# Fitting a nanobody to the strands of a DUF6916 domain

How do you cover an oily patch of protein without stranding the polar groups scattered through it? That is the problem posed by this site on a DUF6916 domain-containing protein from Capsulimonas. Its strands are rich in isoleucine, valine and phenylalanine, but glutamates sit among them and the neighboring loops add glutamine, arginine and serine. A binder has to bury the hydrocarbon while leaving those polar groups a partner or a route to water.

The target sequence: MSVTILLSHATAEDFSPLLNTEFSIATDDGGSAQVTLSDVKSVGVAMANARQPFVLTFTGTPGLVLPQRIYRISHPGVNDIEIFIVPIAATAQATTYEAIFS

The starting nanobody, 122 residues long: QVQLQESGGGLVQAGGSLRLSCAASGNLSGVISMGWYRQAPGKEREFVASINYRDFTEYADSVKGRFTISRDNAKNTVYLQMNSLKPEDTAVYYCAVIKLGRGSPGEPYTYWGQGTQVTVSS

Predicted starting complex, target first:
């Protein structure tokens, strides 16, 4: 059963059940890159009547690094969503990305 | 909002070097990335280099190995060291800053500088 995530109201708790599961990121060439949701972290301070900000961390295989931009991401348990994803590390072991929800 | 001031452009012979600077001021909260784009006459603006809030850098293939981007957070300034310059590097170079607005996810918005001319003579 898939869950609908509305980005304007999304919370860290919407993503916590998806920790350590694989997402697909649609690439410009019509293919996809596979990444794992490796961390969900609340950050900063929630303002009155506002969502607590949070950051998603995705980990991918080493090699080609996706440039920062809005990507459509897919997961069998969730509707497709479009989020801005930023590369933060590329090592021999992994590529790492963040998506900031503030 | 955000104001960007480029400097360091000019005329240089092929094989030479230049260092561009871009100082950012104004409301810098939510800045995630700073970088450089360039536009030659009659061509589309193209990406050159960027550095993000985690100090991760990216370069266009055409400049990789010759150009180096860096920043000085205390001065809110990003630099582009351009070495081994070629006539095809001739362009107006624009500083760019990407901010995320509030919301979920924040919408990215790009602020542009006025540009600085780089001319590489053969």
């Amino acid at each position: 059963m898939s869950v609908t995530i509305l980005l304007s109201h999304a919370t860290a708790e919407d993503f916590s059940p998806l920790l350590n599961t694989e997402f697909s990121i649609a690439t410009d060439d019509g293919g996809s890159a596979q990444v794992t949701l490796s961390d969900v972290k609340s950050v900063g301070v929630a303002m009155a009547n506002a969502r607590q900000p949070f950051v998603l961390t995705f980990t991918g295989t080493p090699g080609l690094v996706l440039p920062q931009r809005i990507y459509r991401i897919s997961h069998p348990g969730v509707n497709d969503i479009e989020i801005f994803i930023v590369p933060i590390a590329a090592t021999a072991q992994a590529t790492t990305y963040e998506a900031i929800f503030s | 909002q955000v104001q960007l001031q480029e400097s360091g452009g000019g005329l240089v012979q092929a094989g030479g070097s230049l260092r561009l600077s871009c100082a950012a001021s104004g409301n810098l909260s939510g800045v995630i990335s700073m970088g450089w784009y360039r536009q030659a006459p009659g061509k589309e603006r193209e990406f050159v280099a960027s550095i993000n809030y985690r100090d991760f850098t990216e370069y266009a293939d055409s400049v990789k190995g010759r150009f180096t981007i860096s920043r000085d957070n205390a001065k809110n300034t990003v630099y582009l060291q351009m070495n081994s310059l070629k006539p095809e590097d001739t362009a107006v170079y624009y500083c760019a800053v990407i901010k995320l607005g509030r919301g979920s996810p924040g919408e990215p918005y790009t602020y542009w500088g006025q540009g600085t001319q780089v001319t590489v003579s053969s």

Numbering runs sequentially along each chain and follows no antibody scheme. Every structure and verdict here is a computer model's view of the interface, and none comes from the lab. Each mutant carries one or two replacements in the binder and is compared with the reference, the best design up to that point.

## CDR2 and its neighboring loops

Up, down or flat: how does Y53R/G106K affect binding?

Prediction: down, by a long way. The binder's Y53, in CDR2, lies against target V86 and I100 and hydrogen bonds to target E98, while G106, in CDR3, has no lasting contact. The mutant has no reliable pose. Arginine could in principle pair with E98, but it probably covers the hydrophobic pair poorly. The added lysine may share the blame.

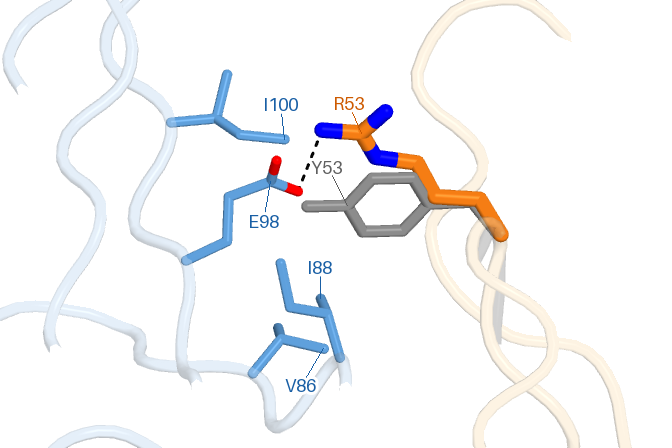
Y53R beside target V86, I88, E98 and I100, with the old side chain in gray, the new one in orange and target residues in blue. The close-ups each come from a single predicted structure, whose polar contacts are dashed; only those that persist from model to model count as bonds in the text.

Is it correct to say that F56G outperforms the reference?

Prediction: incorrect; it underperforms badly. F56 in CDR2 spreads its ring across target V65, P87, I88, A89 and A90. Glycine removes that whole surface and probably loosens the loop, and the model can no longer place the binder with confidence.

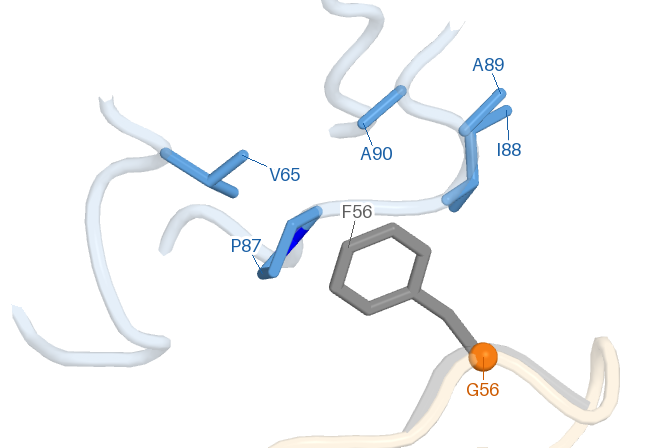
F56G, laid onto the earlier design's pose, with target V65 and P87 through A90.

Does F56V leave affinity intact?

Prediction: no, affinity drops sharply, again without a trustworthy pose. Valine is hydrophobic, but it is short and branches right beside the backbone. Together with the glycine result, this suggests that the patch needs the breadth of something like a ring.

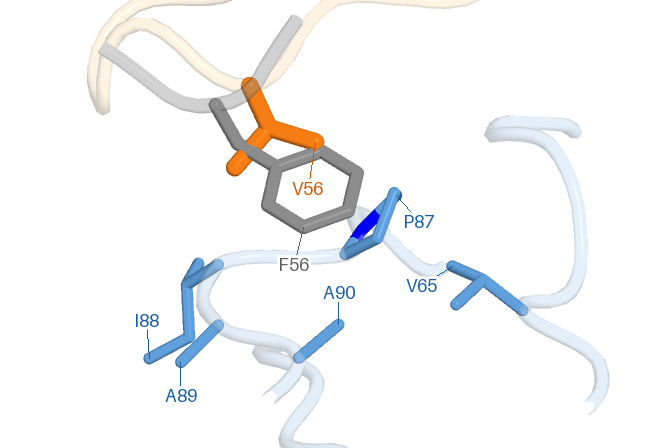
F56V against target V65, P87, I88, A89 and A90.

True or false: L100I binds less tightly than the reference.

Prediction: false; binding is roughly equal. The binder's L100, in CDR3, rests on target F84, and isoleucine does the same. Either isomer seems able to supply this contact, and the reference keeps its leucine.

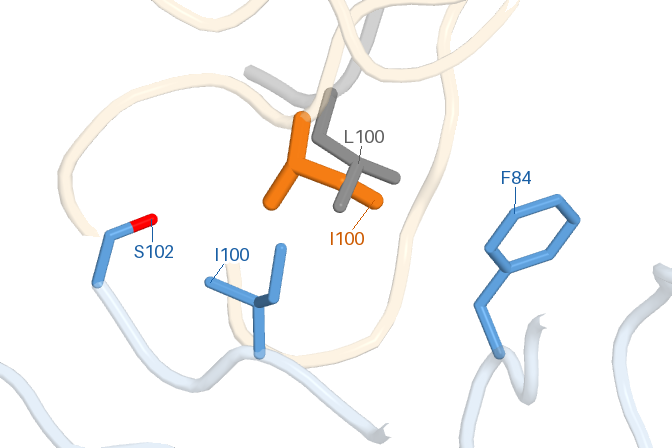
The binder's L100I near target F84, I100 and S102.

Does R54K tend to improve binding or spoil it?

Prediction: it seems to do neither. R54 in CDR2 leans on target I88 and forms a salt bridge with target E98, and lysine preserves both. Each offers a hydrocarbon stem with a positive tip, which is probably what this spot needs. Arginine stays.

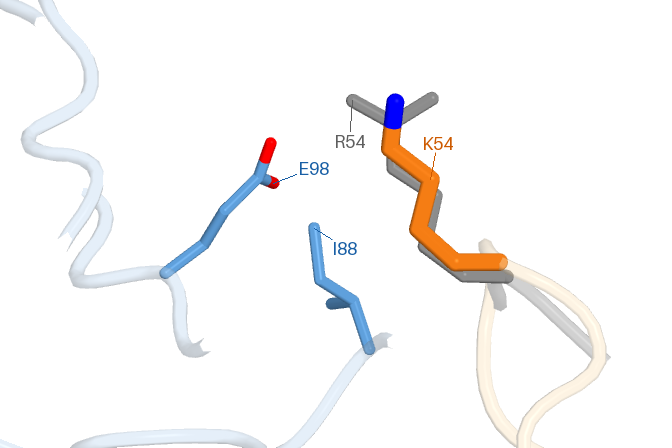
R54K with target I88 and E98.

Suppose someone swaps in S33Q/Y53N. Is that an upgrade?

Prediction: no, a severe downgrade. In the reference, S33 in CDR1 hydrogen bonds to target Q68, and Y53 spans target V86, I100 and E98. The mutant finds no convincing pose. Glutamine may be too long for the serine's place, and asparagine is too small and polar to mimic a ring, but the two effects cannot be separated here.

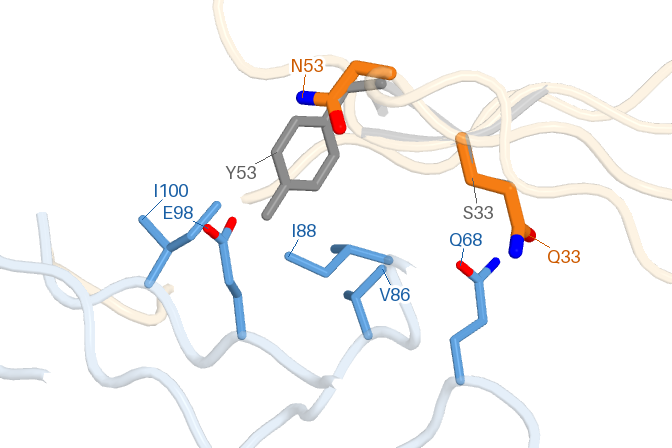
S33Q/Y53N, laid onto the earlier design's pose, with target Q68, V86, E98 and I100.

## CDR3 and the surface around target F84

Up, down or flat: what does G103A do to binding?

Prediction: steeply down. The binder's G103 uses its backbone to hydrogen bond with target R51 and with the backbone of target S102. One added methyl group leaves the model without a dependable pose. The loop may need a bend that only glycine takes easily, or there may be no room for a side chain.

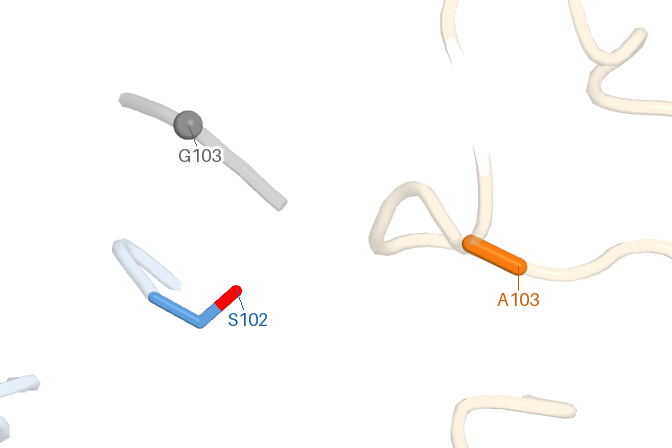
G103A, laid onto the earlier design's pose, next to target S102.

Is it correct that P108V outperforms the reference?

Prediction: correct, and it becomes the new reference. Valine sits on target I70 and F84, just as proline does, but the contacts around it shift. The binder's I98 now meets F84 and its L100 reaches target I100, while its N52 stops resting on target V86. Releasing proline's backbone constraint may let CDR3 settle more closely onto the hydrophobic strands.

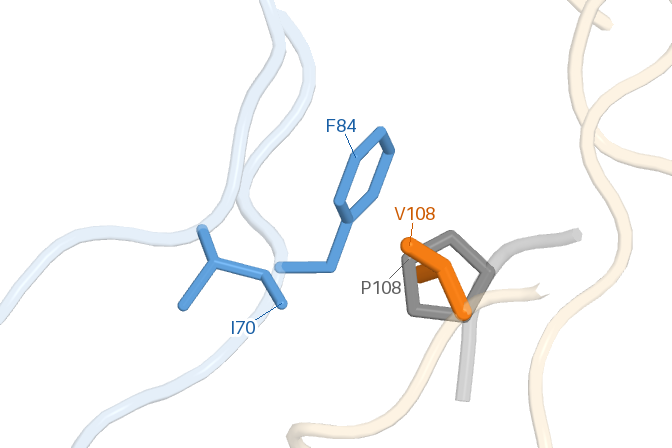
P108V over target I70 and F84.

Does P105Y preserve affinity?

Prediction: no, affinity falls. In the new reference, the binder's P105 nestles against target L7 and F101. Tyrosine keeps both, adds target I83 and makes a backbone hydrogen bond with target F84, but the binder's I98 loses its hold on F84. The larger ring may displace the loop, or proline's stiffness may matter here. Extra local contacts do not guarantee a better design.

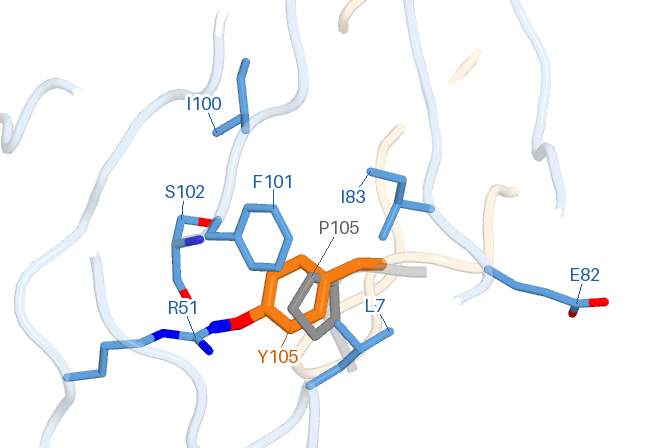
P105Y among target L7, R51, I83 and F101.

True or false: with V108 in place, L100I binds less tightly than the reference.

Prediction: true, much less tightly. The binder's L100 now touches both F84 and I100 on the target, whereas isoleucine keeps only F84. A backbone hydrogen bond gained between binder G103 and target S102 does not compensate. This replacement is neutral in the starting design, probably because leucine has no second contact to lose there.

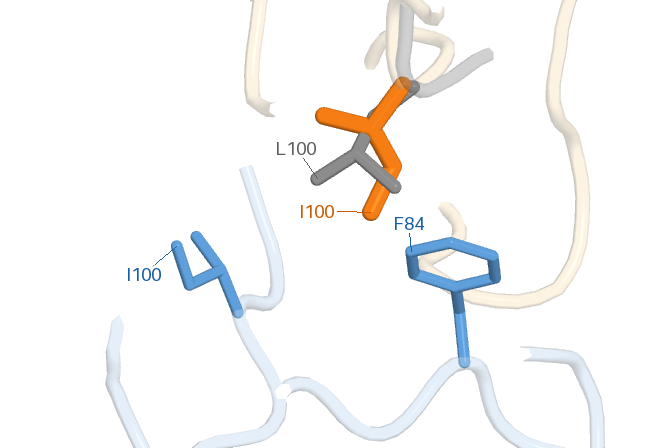
The binder's L100I with target F84 and I100.

Does S33I/L100F tend to improve binding or spoil it?

Prediction: it spoils it badly, and no credible pose emerges. Isoleucine cannot make the hydrogen bond that S33 forms with target Q68, and phenylalanine may be too bulky for leucine's seat on target F84 and I100. Either change, or both, could be responsible.

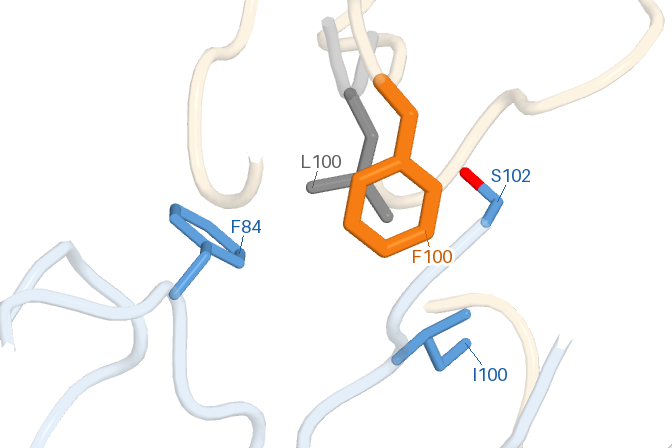
The binder's L100F near target F84, I100 and S102.

## Where the loops meet: target I100, Q68 and S102

Suppose Y53G goes in alone. Is that an upgrade?

Prediction: no, a large downgrade, with no settled pose. Glycine gives up both the cover over target V86 and I100 and the hydrogen bond to target E98. With no second replacement involved, this points to the binder's Y53 as an anchor, consistent with the paired arginine and asparagine mutants.

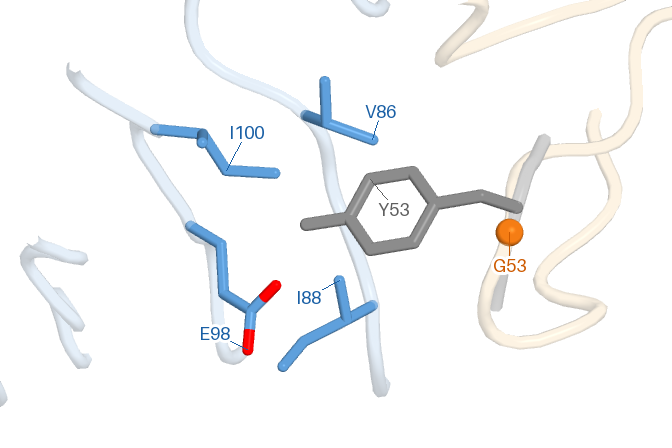
Y53G beside target V86, I88, E98 and I100.

Up, down or flat: where does I32M take binding?

Prediction: up, so M32 joins V108 in the reference. The binder's I32, in CDR1, touches only target F84. Methionine keeps that contact and extends to target I100. Its longer, unbranched chain likely lets it bridge two hydrophobic side chains where isoleucine reaches one.

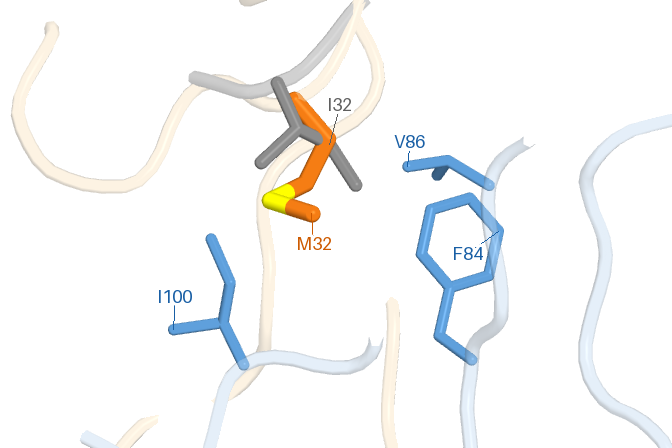
I32M with target F84, V86 and I100.

Is it correct to say that S104N outperforms the reference?

Prediction: incorrect; performance is on par. S104 in CDR3 hydrogen bonds to target S8 and R51 in the starting design, but in the current reference it only grazes R51. Asparagine brushes R51 and target L7. Neither residue seems to contribute much, and serine stays.

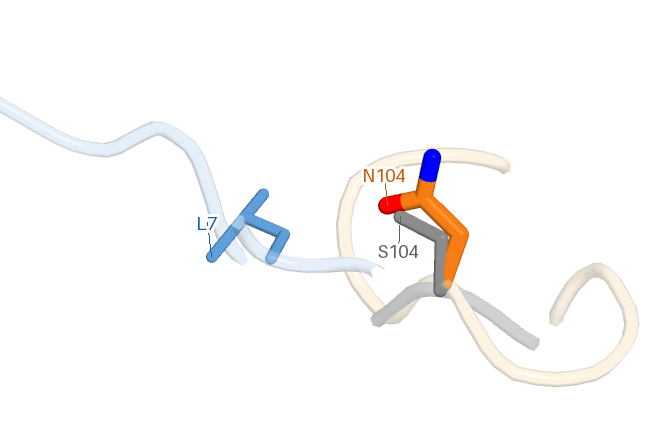
S104N near target L7.

Does S33L leave affinity intact?

Prediction: no, affinity drops. Leucine presses against target Q68 where serine makes a hydrogen bond to it. The binder's S50 picks up a bond to Q68, but that does not rescue the mutant. A small hydroxyl side chain appears to suit this polar amide better than a bulky hydrocarbon does.

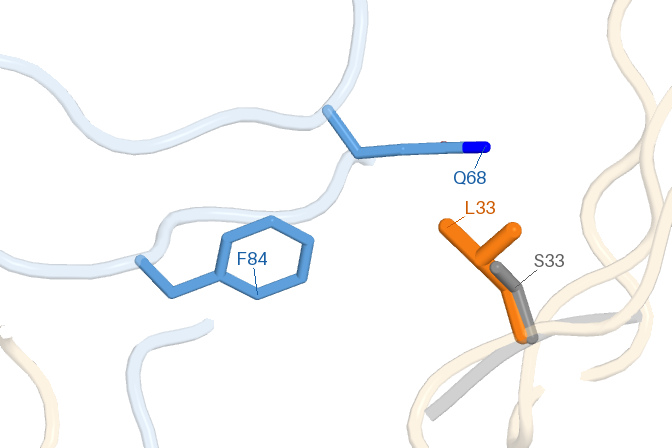
S33L with target Q68 and F84.

True or false: G30L/G101A binds less tightly than the reference.

Prediction: false; it binds more tightly, and both replacements carry forward. Neither glycine has a persistent target contact. The new L30 in CDR1 rests on target S102, and A101 in CDR3 just skims it. Meanwhile, binder E58 leaves target P67 and binder V108 leaves target I70. The gain may come from covering S102 or from stiffening two loops, and neither replacement can be credited alone.

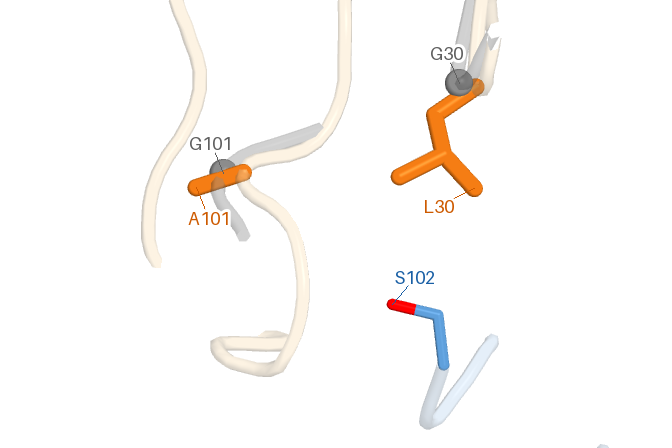
G30L/G101A around target S102.

With L30 and A101 in place, does S33L improve binding or spoil it?

Prediction: it spoils it again. This time leucine touches target F84 as well as Q68, and the binder's S50 and N52 both hydrogen bond to Q68. The added contacts do not explain the decline, although they still come at the cost of serine's own bond. Seeing the loss in two settings strengthens the case for serine.

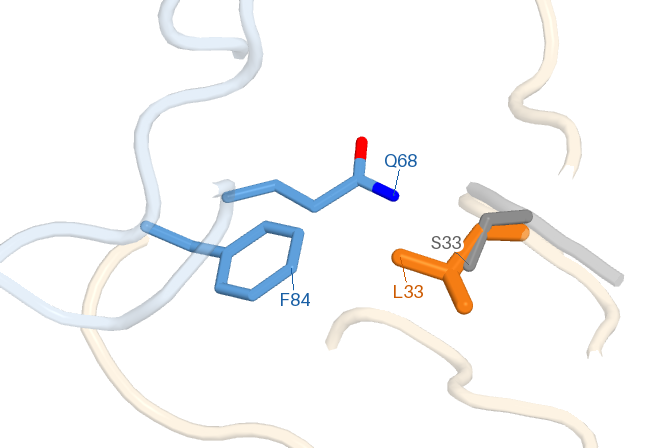
S33L in the updated reference, beside target Q68 and F84.

Suppose someone swaps in M32L. Is that an upgrade?

Prediction: no, a major downgrade. Leucine holds target F84 but misses target I100. Target S102 also loses its contact with binder L30 and its hydrogen bond from the backbone of binder G103. Both branched residues seen at position 32 fall short of I100, which suggests that methionine's reach matters more than hydrophobicity alone.

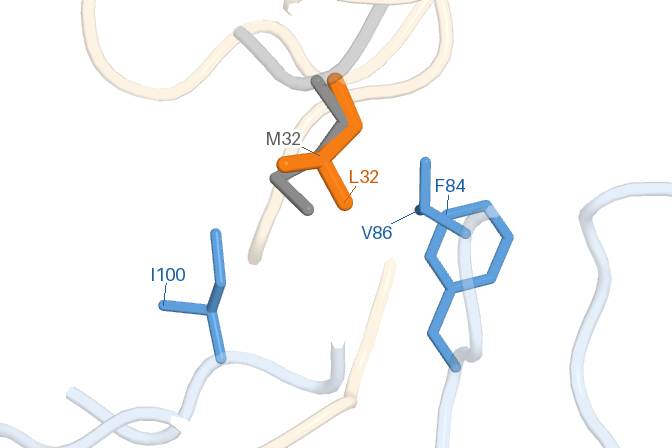
M32L with target F84, V86 and I100.

## The assembled interface

The best design overall is G30L/I32M/G101A/P108V. It has a confidently modelled interface and is predicted to bind far better than the starting nanobody.

Its sequence: QVQLQESGGGLVQAGGSLRLSCAASGNLSLVMSMGWYRQAPGKEREFVASINYRDFTEYADSVKGRFTISRDNAKNTVYLQMNSLKPEDTAVYYCAVIKLARGSPGEVYTYWGQGTQVTVSS

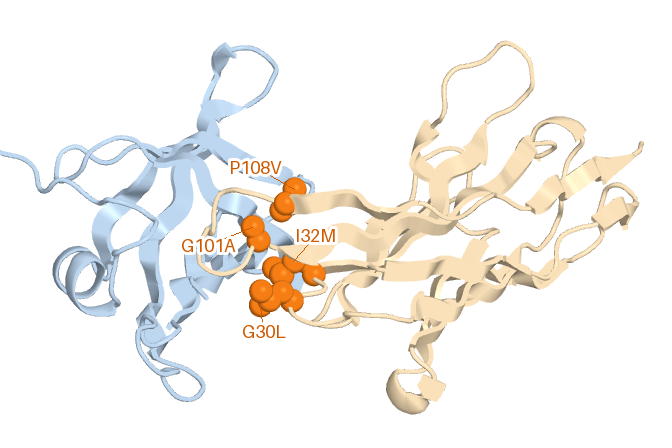
The final complex, with the target in pale blue, the binder in pale orange and side chains that differ from the start as orange spheres.

## What this target wants from a binder

The predictions favor close hydrophobic cover over target F84 and I100. The binder's M32 and L100 each bridge that pair, while its I98 and V108 add contact with F84. Shape counts: methionine is preferred at 32, valine beats proline at 108, and leucine beats isoleucine at 100 once V108 is present.

In CDR2, they favor keeping both aromatic rings, with Y53 across target V86, I100 and E98, and F56 over target V65 and P87 through A90. Position 54 accepts either arginine or lysine opposite target E98, and the binder's N52 supplies a hydrogen bond to the backbone of target P87.

Elsewhere, the modelled interface prefers a small serine at 33 facing target Q68, glycine at 103 for backbone bonds to target R51 and S102, and proline at 105 against target L7, I83 and F101. The binder's L30 and A101 are favored as a pair near target S102, and position 104 tolerates serine or asparagine.

The predictions argue against shrinking either CDR2 ring, adding a side chain at 103, putting bulk at 33 or 105, or using branched replacements at 32 and 100 that fall short of target I100.